The target is the GIY-YIG domain of UvrABC system protein C from Limosilactobacillus reuteri.

Target sequence (residues cited without a prefix): DKPGCYLMKNINDQIIYVGKAKNLKNRVRSYFKSSHTGKVAKMVSEVADFETIVTSTNKESFLLEITLIQKHQPYFNI

Starting antibody Fv (heavy chain HC and light chain LC, each numbered sequentially): VH: QVQLVQSGAEVKKPGASVKVSCKASGYTFESKQIHWVRQAPGQGLEWMGYILPMFSITKYNEKFRGKATMTSDTSASTAYMELSSLRSDDTAVYYCARRMLHGTSFAYWGQGTTVTVSS VL: DIVMTQSPSTLSASVGDRVTITCKASQDIGKYLAWYQQKPGKAPKLLISDATKLQSGVPSRFSGSGSGTEFTLTISSLQPDDFATYFCQQAYSIPWTFGQGTKLEIK

Predicted starting complex, target first:
């Protein structure tokens, strides 16, 4: 519904993936509707919770994503 | 403020089923797990499982697989737990709970729903 | 399943006493340990997360320590409001499990 970042978390509340989207709900939903293979399938299997951070613009979401990836070093963003 | 408000006490006969509700407010309901924990009279706490509402992703304690069914209604911001084939040893207080924002511990609890199963 | 064993099961103490409750895990759970307080007829209340992190609004007389397999909850000077049952809970792996509880009673 709004632009921003989403943080995928495992059962131990560790951030395992950070992404950005123009529509956060559609993007997060898509991970669970589609078949996935390899790394994405493993990531989806580990997701136990998630968080979203809404931003005012797409530029802000881009900058936030970079900052969050640098800060958290999520396993699946390698 | 995060709040979890549960449905009222239930008295049931053996063999019946019961559906307990947990209405959430104060946060984005669909994005957070709702956990269920039971406490039998005079006993400790047992984790039963959780649901992540947006996608109806569930995880069950194996002890309760087949006994408990966890569902949700995102439009009502409400999680449900149904217990089937009730027996007297299902008599307990059933809590819904949500984890703290940054951590794994249960910071938010419903008030509990007492389910009494008696012949 | 990870078994959480509390000791003692019942503890009698007076206002002003220092009390310690111990929780042992059947395997290494790192720091993934929570402490809860529960009064009769009420839901559990989270006191401490991650073995040592005091929750907002919880009095500073409560403290937690330990890691791995042994953990303690300490109340430095017992107050009337502290008479309750206390539970530890591992948050390391599913199924999450609780200790059997420690009932803290007025002497």

All structures and effects described here are computed, and none rests on a binding measurement.

## Candidate 1: HC 32 and 33

Predicted effect on affinity, HC Lys32→Arg + HC Gln33→Ser: beneficial. In CDR-H1, arginine trades a salt bridge with target Asp49 for packing. Serine keeps the hydrogen bond to the Ala48 backbone and bonds to Asp49 through its own backbone. HC Ser31 also gains a main-chain bond with Phe50, suggesting a closer-fitting loop. Both swaps enter the current lead.

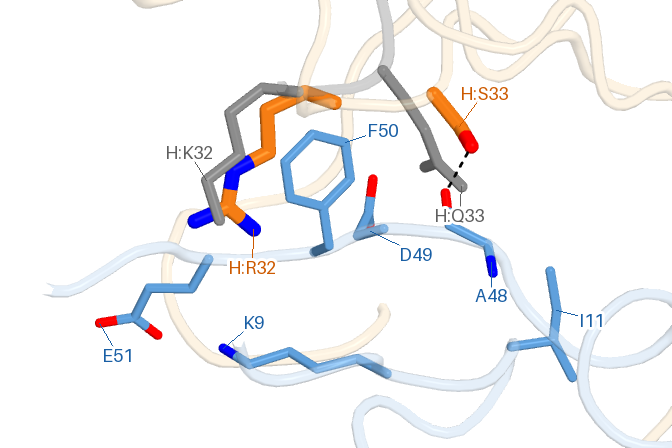
HC Lys32→Arg + HC Gln33→Ser near Ala48, Asp49 and Phe50, with old side chains gray, new ones orange and target residues blue. In every panel, a dashed line is a polar contact in that particular model; the text counts only contacts that most of the models share.

## Candidate 2: HC 31 and 32, LC 94

HC Ser31→Phe + HC Arg32→Lys + LC Ile94→Leu vs. the current lead: predicted stronger. Phenylalanine keeps the main-chain bond with Phe50 and extends packing to Leu24 and Thr52. Lysine restores the Asp49 salt bridge, while leucine, like isoleucine, rests against Ile11. Added burial and charge pairing may both contribute. All three swaps are kept.

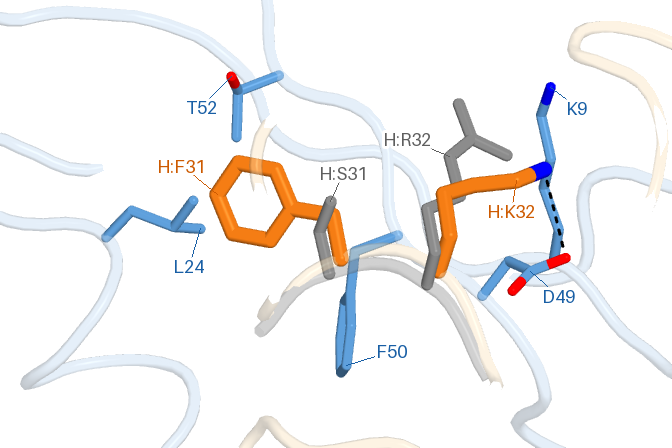
HC Ser31→Phe + HC Arg32→Lys beside Leu24, Asp49, Phe50 and Thr52.

## Candidate 3: LC 93

With LC Ser93→Ile, the modelled association with the target seems to hold. Either side chain at this CDR-L3 position only grazes Ile11, so the extra hydrophobic surface probably has little to cover. The swap is not adopted.

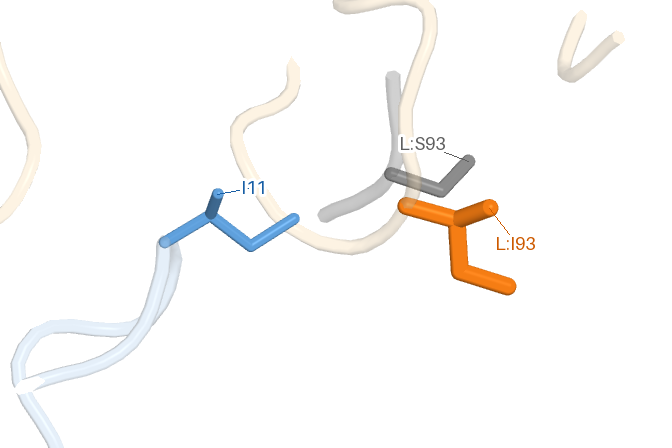
LC Ser93→Ile near Ile11.

## Candidate 4: HC 31, 57 and 102

Against the target, HC Phe31→Lys + HC Ile57→Tyr + HC His102→Lys makes for a worse predicted binder. HC Lys31 hydrogen-bonds to Thr52 but gives up Leu24 and the main-chain bond with Phe50. In CDR-H3, HC Lys102 lacks the histidine's bond to Lys9. The tyrosine keeps contact with Phe32 and bonds to the Val44 backbone, apparently without offsetting these losses. The current lead stands.

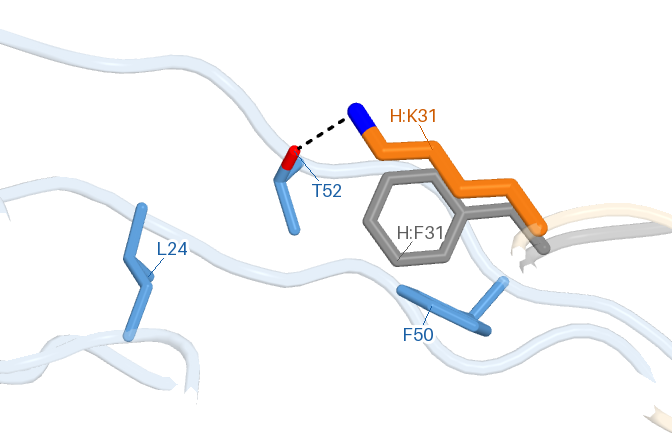
HC Phe31→Lys with Leu24, Phe50 and Thr52.

## Candidate 5: HC 31, LC 33 and 92

The HC Phe31→Arg + LC Leu33→Phe + LC Tyr92→Lys variant is predicted to bind the target about as well. Arginine loses Leu24 but retains the other packing and the Phe50 main-chain bond, adding a hydrogen bond to Thr52. A ring therefore seems dispensable here. LC 33 makes no lasting contact in either form, and LC 92 still engages Asn12 through its backbone. None of the swaps is retained.

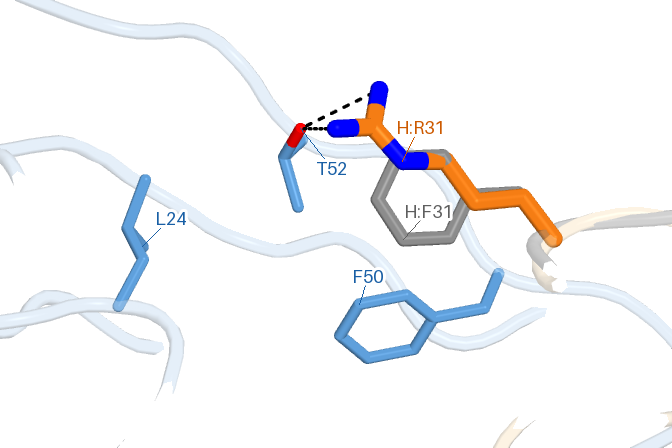
HC Phe31→Arg with Leu24, Phe50 and Thr52.

## Candidate 6: LC 32 and 94

Predicted effect on affinity, LC Tyr32→Thr + LC Leu94→Phe: strongly detrimental. The CDR-L1 tyrosine lies against Asn12 and the CDR-L3 leucine against Ile11, whereas neither replacement holds a contact. Threonine may be too short and phenylalanine too bulky for this target loop. Heavy-chain contacts shift as well, and the pair is dropped.

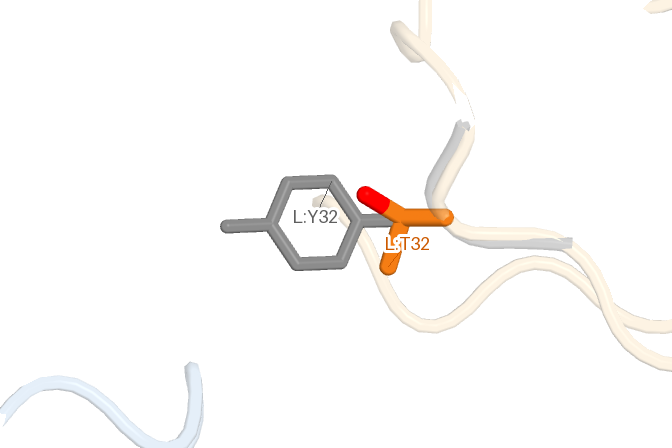
LC Tyr32→Thr, with the old binder overlaid on the new pose and no target residue near enough to draw.

## Candidate 7: HC 31 and 54

HC Phe31→Lys + HC Met54→Ser vs. the current lead: predicted weaker. Lysine again loses Leu24 and bonds to Thr52, this time preserving the Phe50 main-chain bond. Serine still touches Phe50 but offers less nonpolar surface than methionine, and HC Leu52 loses that ring. Thinner hydrophobic cover is a plausible cause, although backbone bonds to Asn10 and Ser45 also disappear. Neither swap is kept.

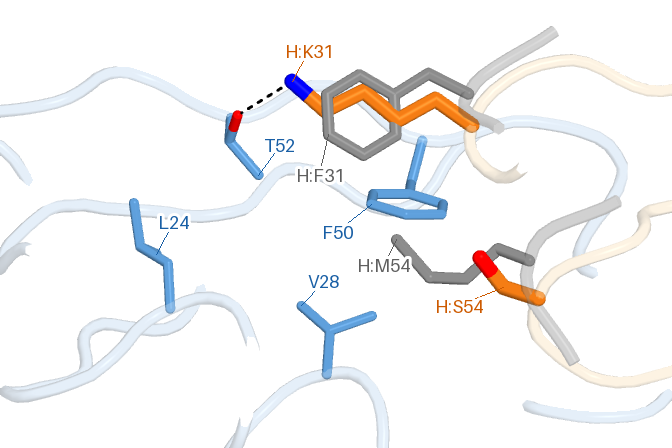
HC Phe31→Lys + HC Met54→Ser near Leu24, Val28, Phe50 and Thr52.

## Candidate 8: HC 52, LC 92

With HC Leu52→Arg + LC Tyr92→Leu, the modelled association seems to deteriorate. The CDR-H2 leucine sits against Val47, Ala48 and Phe50. Arginine exchanges Phe50 for Phe32 and bonds to the Val44 and Val47 backbones, but its charge may be costly in such nonpolar surroundings. LC 92 keeps its backbone bond to Asn12. The current lead is unchanged.

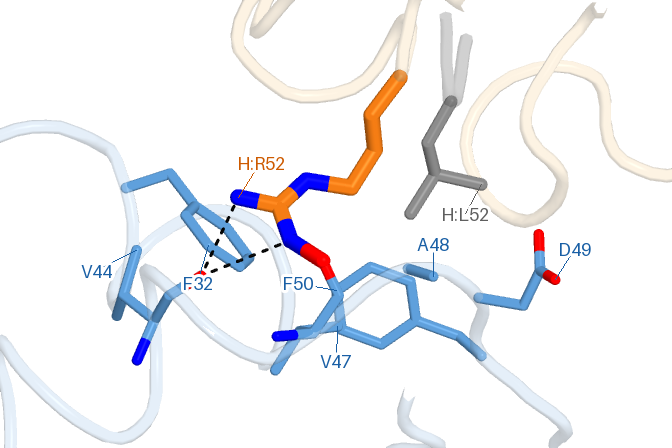
HC Leu52→Arg among Phe32, Val44, Val47, Ala48 and Phe50.

## Candidate 9: HC 55

Against the target, HC Phe55→Leu makes for a better predicted binder. This CDR-H2 phenylalanine contacts Val28, Arg29 and Phe32 on a target helix. Leucine instead settles against Phe32 and Phe50, while HC Met54 takes over Val28 and Arg29. The smaller side chain seems to let the two neighbours share the patch more effectively. The swap joins the current lead.

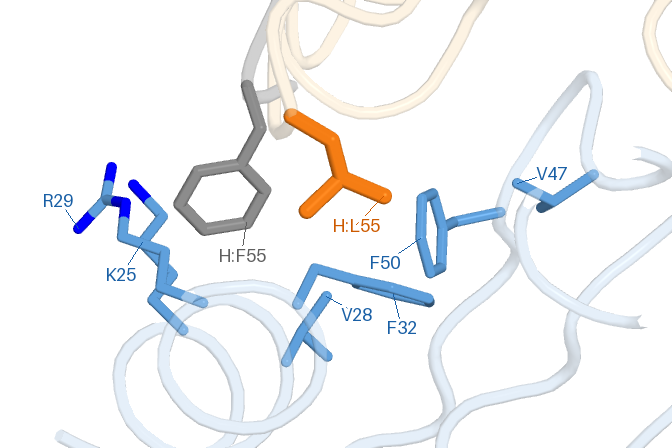
HC Phe55→Leu near Val28, Arg29, Phe32 and Phe50.

## Candidate 10: HC 57

The HC Ile57→Lys variant is predicted to bind the target slightly better. Isoleucine leans on Val44, whereas lysine lies along Ser45 and hydrogen-bonds to the backbones of Val44, Ser45 and Val47. Exposed carbonyls at a helix end generally suit an ammonium group. HC Tyr50 and HC Lys59 lose their own bonds to this stretch, which may limit the gain. The swap is carried forward.

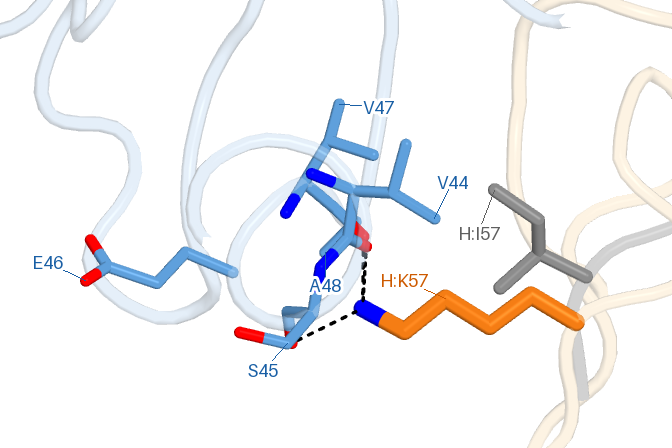
HC Ile57→Lys beside Val44, Ser45 and Val47.

## Candidate 11: HC 32 and 50

Predicted effect on affinity, HC Lys32→Ala + HC Tyr50→Val: slightly detrimental. Alanine removes the salt bridge and scarcely reaches Asp49. Valine loses the tyrosine's already faint contacts with Ile11, Val47 and Ala48. The small penalty suggests that neither original side chain is essential, but both stay in the current lead.

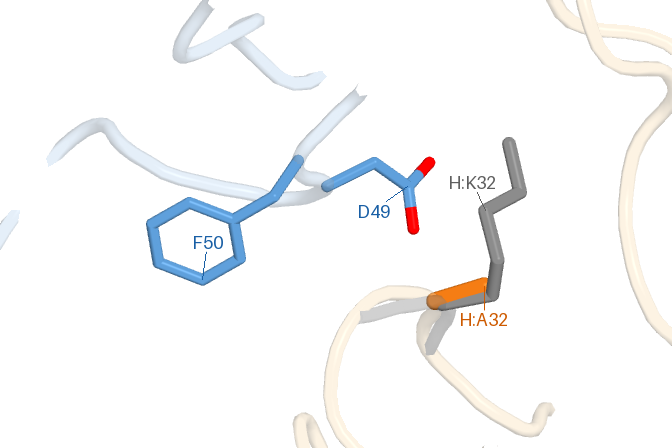
HC Lys32→Ala beside Asp49 and Phe50.

## Candidate 12: HC 31 and 54, LC 94

HC Phe31→Trp + HC Met54→Asp + LC Leu94→Met vs. the current lead: predicted much weaker. Aspartate forms a salt bridge with Arg29 but abandons Val28 and Phe50. Tryptophan keeps Phe50 and Thr52 while losing Lys25, and LC Met94 maintains contact with Ile11. A carboxylate beside the hydrophobic patch is a likely liability, although its effect is not isolated. All three swaps are discarded.

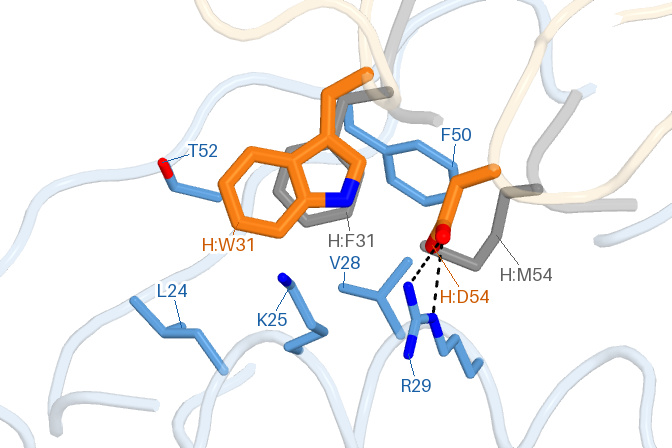
HC Phe31→Trp + HC Met54→Asp near Lys25, Val28, Arg29, Phe50 and Thr52.

## Candidate 13: HC 52, 54 and 103

With HC Leu52→Thr + HC Met54→Glu + HC Gly103→Tyr, the modelled association seems to deteriorate sharply. The binder cannot be placed reliably, so no new contacts explain the result. The swaps remove two hydrophobic partners of Phe50 and enlarge a CDR-H3 glycine whose backbone bonds to Asp13. Any of them could be disruptive, and none is kept.

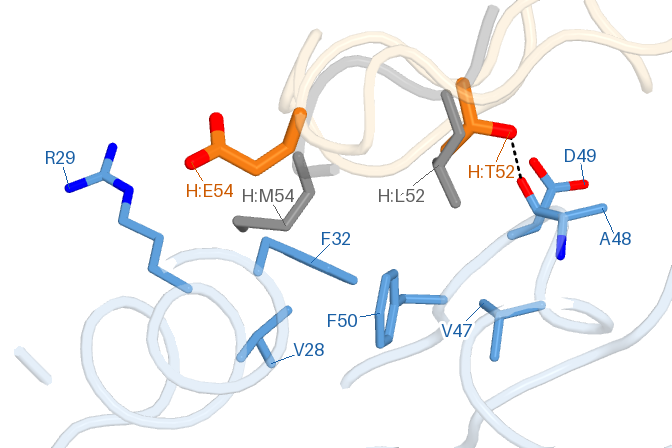
HC Leu52→Thr + HC Met54→Glu with Val28, Arg29, Val47, Ala48 and Phe50.

## Candidate 14: HC 30, 57 and 102

Against the target, HC Glu30→Ala + HC Lys57→Phe + HC His102→Asn makes for a worse predicted binder. Alanine forfeits salt bridges with Lys25 and Arg29. Phenylalanine touches Phe32, Ser45 and Val47 but cannot donate the lysine's hydrogen bonds. HC 102 switches its hydrogen bond from Glu51 to Lys9, and HC Met54 slips off Val28 and Arg29. Lost polar anchoring may underlie the decline. The current lead remains.

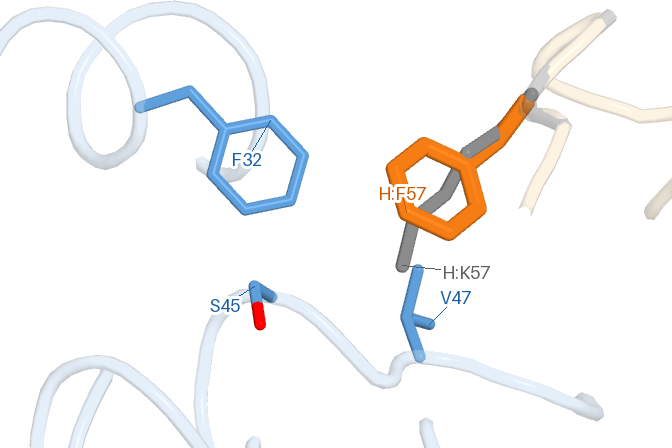
HC Lys57→Phe near Phe32, Ser45 and Val47, with the old binder overlaid on the new pose.

## Candidate 15: LC 91

The LC Ala91→Ser variant is predicted to bind the target slightly better. This CDR-L3 position bonds to Asn12 through its backbone both before and after, so the contacts do not account for the gain. The swap is kept.

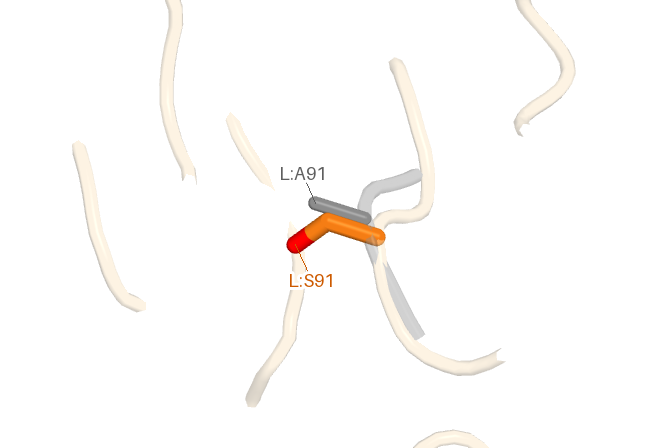
LC Ala91→Ser, with no target residue near enough to draw.

## Final design

The best design is candidate 15, which differs from the start by HC Ser31→Phe + HC Gln33→Ser + HC Phe55→Leu + HC Ile57→Lys + LC Ala91→Ser + LC Ile94→Leu. It is predicted to bind far better than the start, with moderate confidence in the modelled interface.

Final sequence: VH: QVQLVQSGAEVKKPGASVKVSCKASGYTFEFKSIHWVRQAPGQGLEWMGYILPMLSKTKYNEKFRGKATMTSDTSASTAYMELSSLRSDDTAVYYCARRMLHGTSFAYWGQGTTVTVSS VL: DIVMTQSPSTLSASVGDRVTITCKASQDIGKYLAWYQQKPGKAPKLLISDATKLQSGVPSRFSGSGSGTEFTLTISSLQPDDFATYFCQQSYSLPWTFGQGTKLEIK

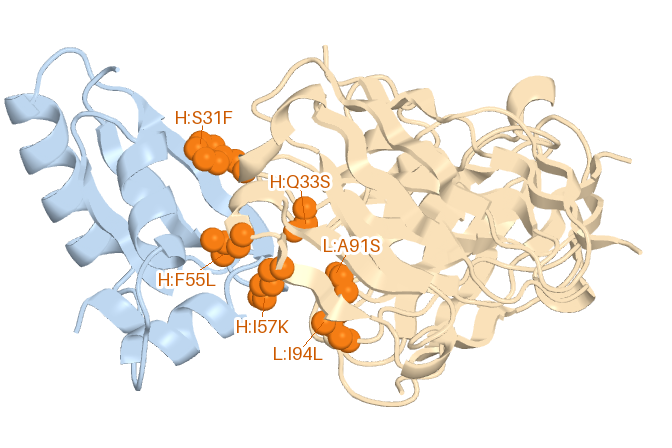
The final complex, with the target pale blue, the binder pale orange and side chains that differ from the start as orange spheres.

## What the target wants

The predictions favor hydrophobic cover over Phe50 and the adjacent Val28, Phe32 and Val47, supplied by medium-sized side chains at HC Leu52, HC Met54 and HC Leu55. HC Phe31 adds packing and a main-chain bond to Phe50, although arginine is tolerated there in one combination.

Around this patch they favor polar partners: HC Glu30 for Lys25 and Arg29, HC Lys32 and HC Arg99 for Asp49, a small HC Ser33 beside Ala48, and HC Lys57 for the backbone at Ser45 and Val47. On the target loop, LC Leu94 and LC Trp96 cover Ile11, LC Tyr32 lies against Asn12, and the backbones of LC 91, LC 92 and HC Gly103 bond to Asn12 or Asp13.

The predictions disfavor charged or small polar residues at HC 52 and HC 54, removing the charges at HC 30 and HC 57 together, and shrinking LC Tyr32 while enlarging LC Leu94. Each of these cautions comes from combined swaps, so the share of any single position remains an inference.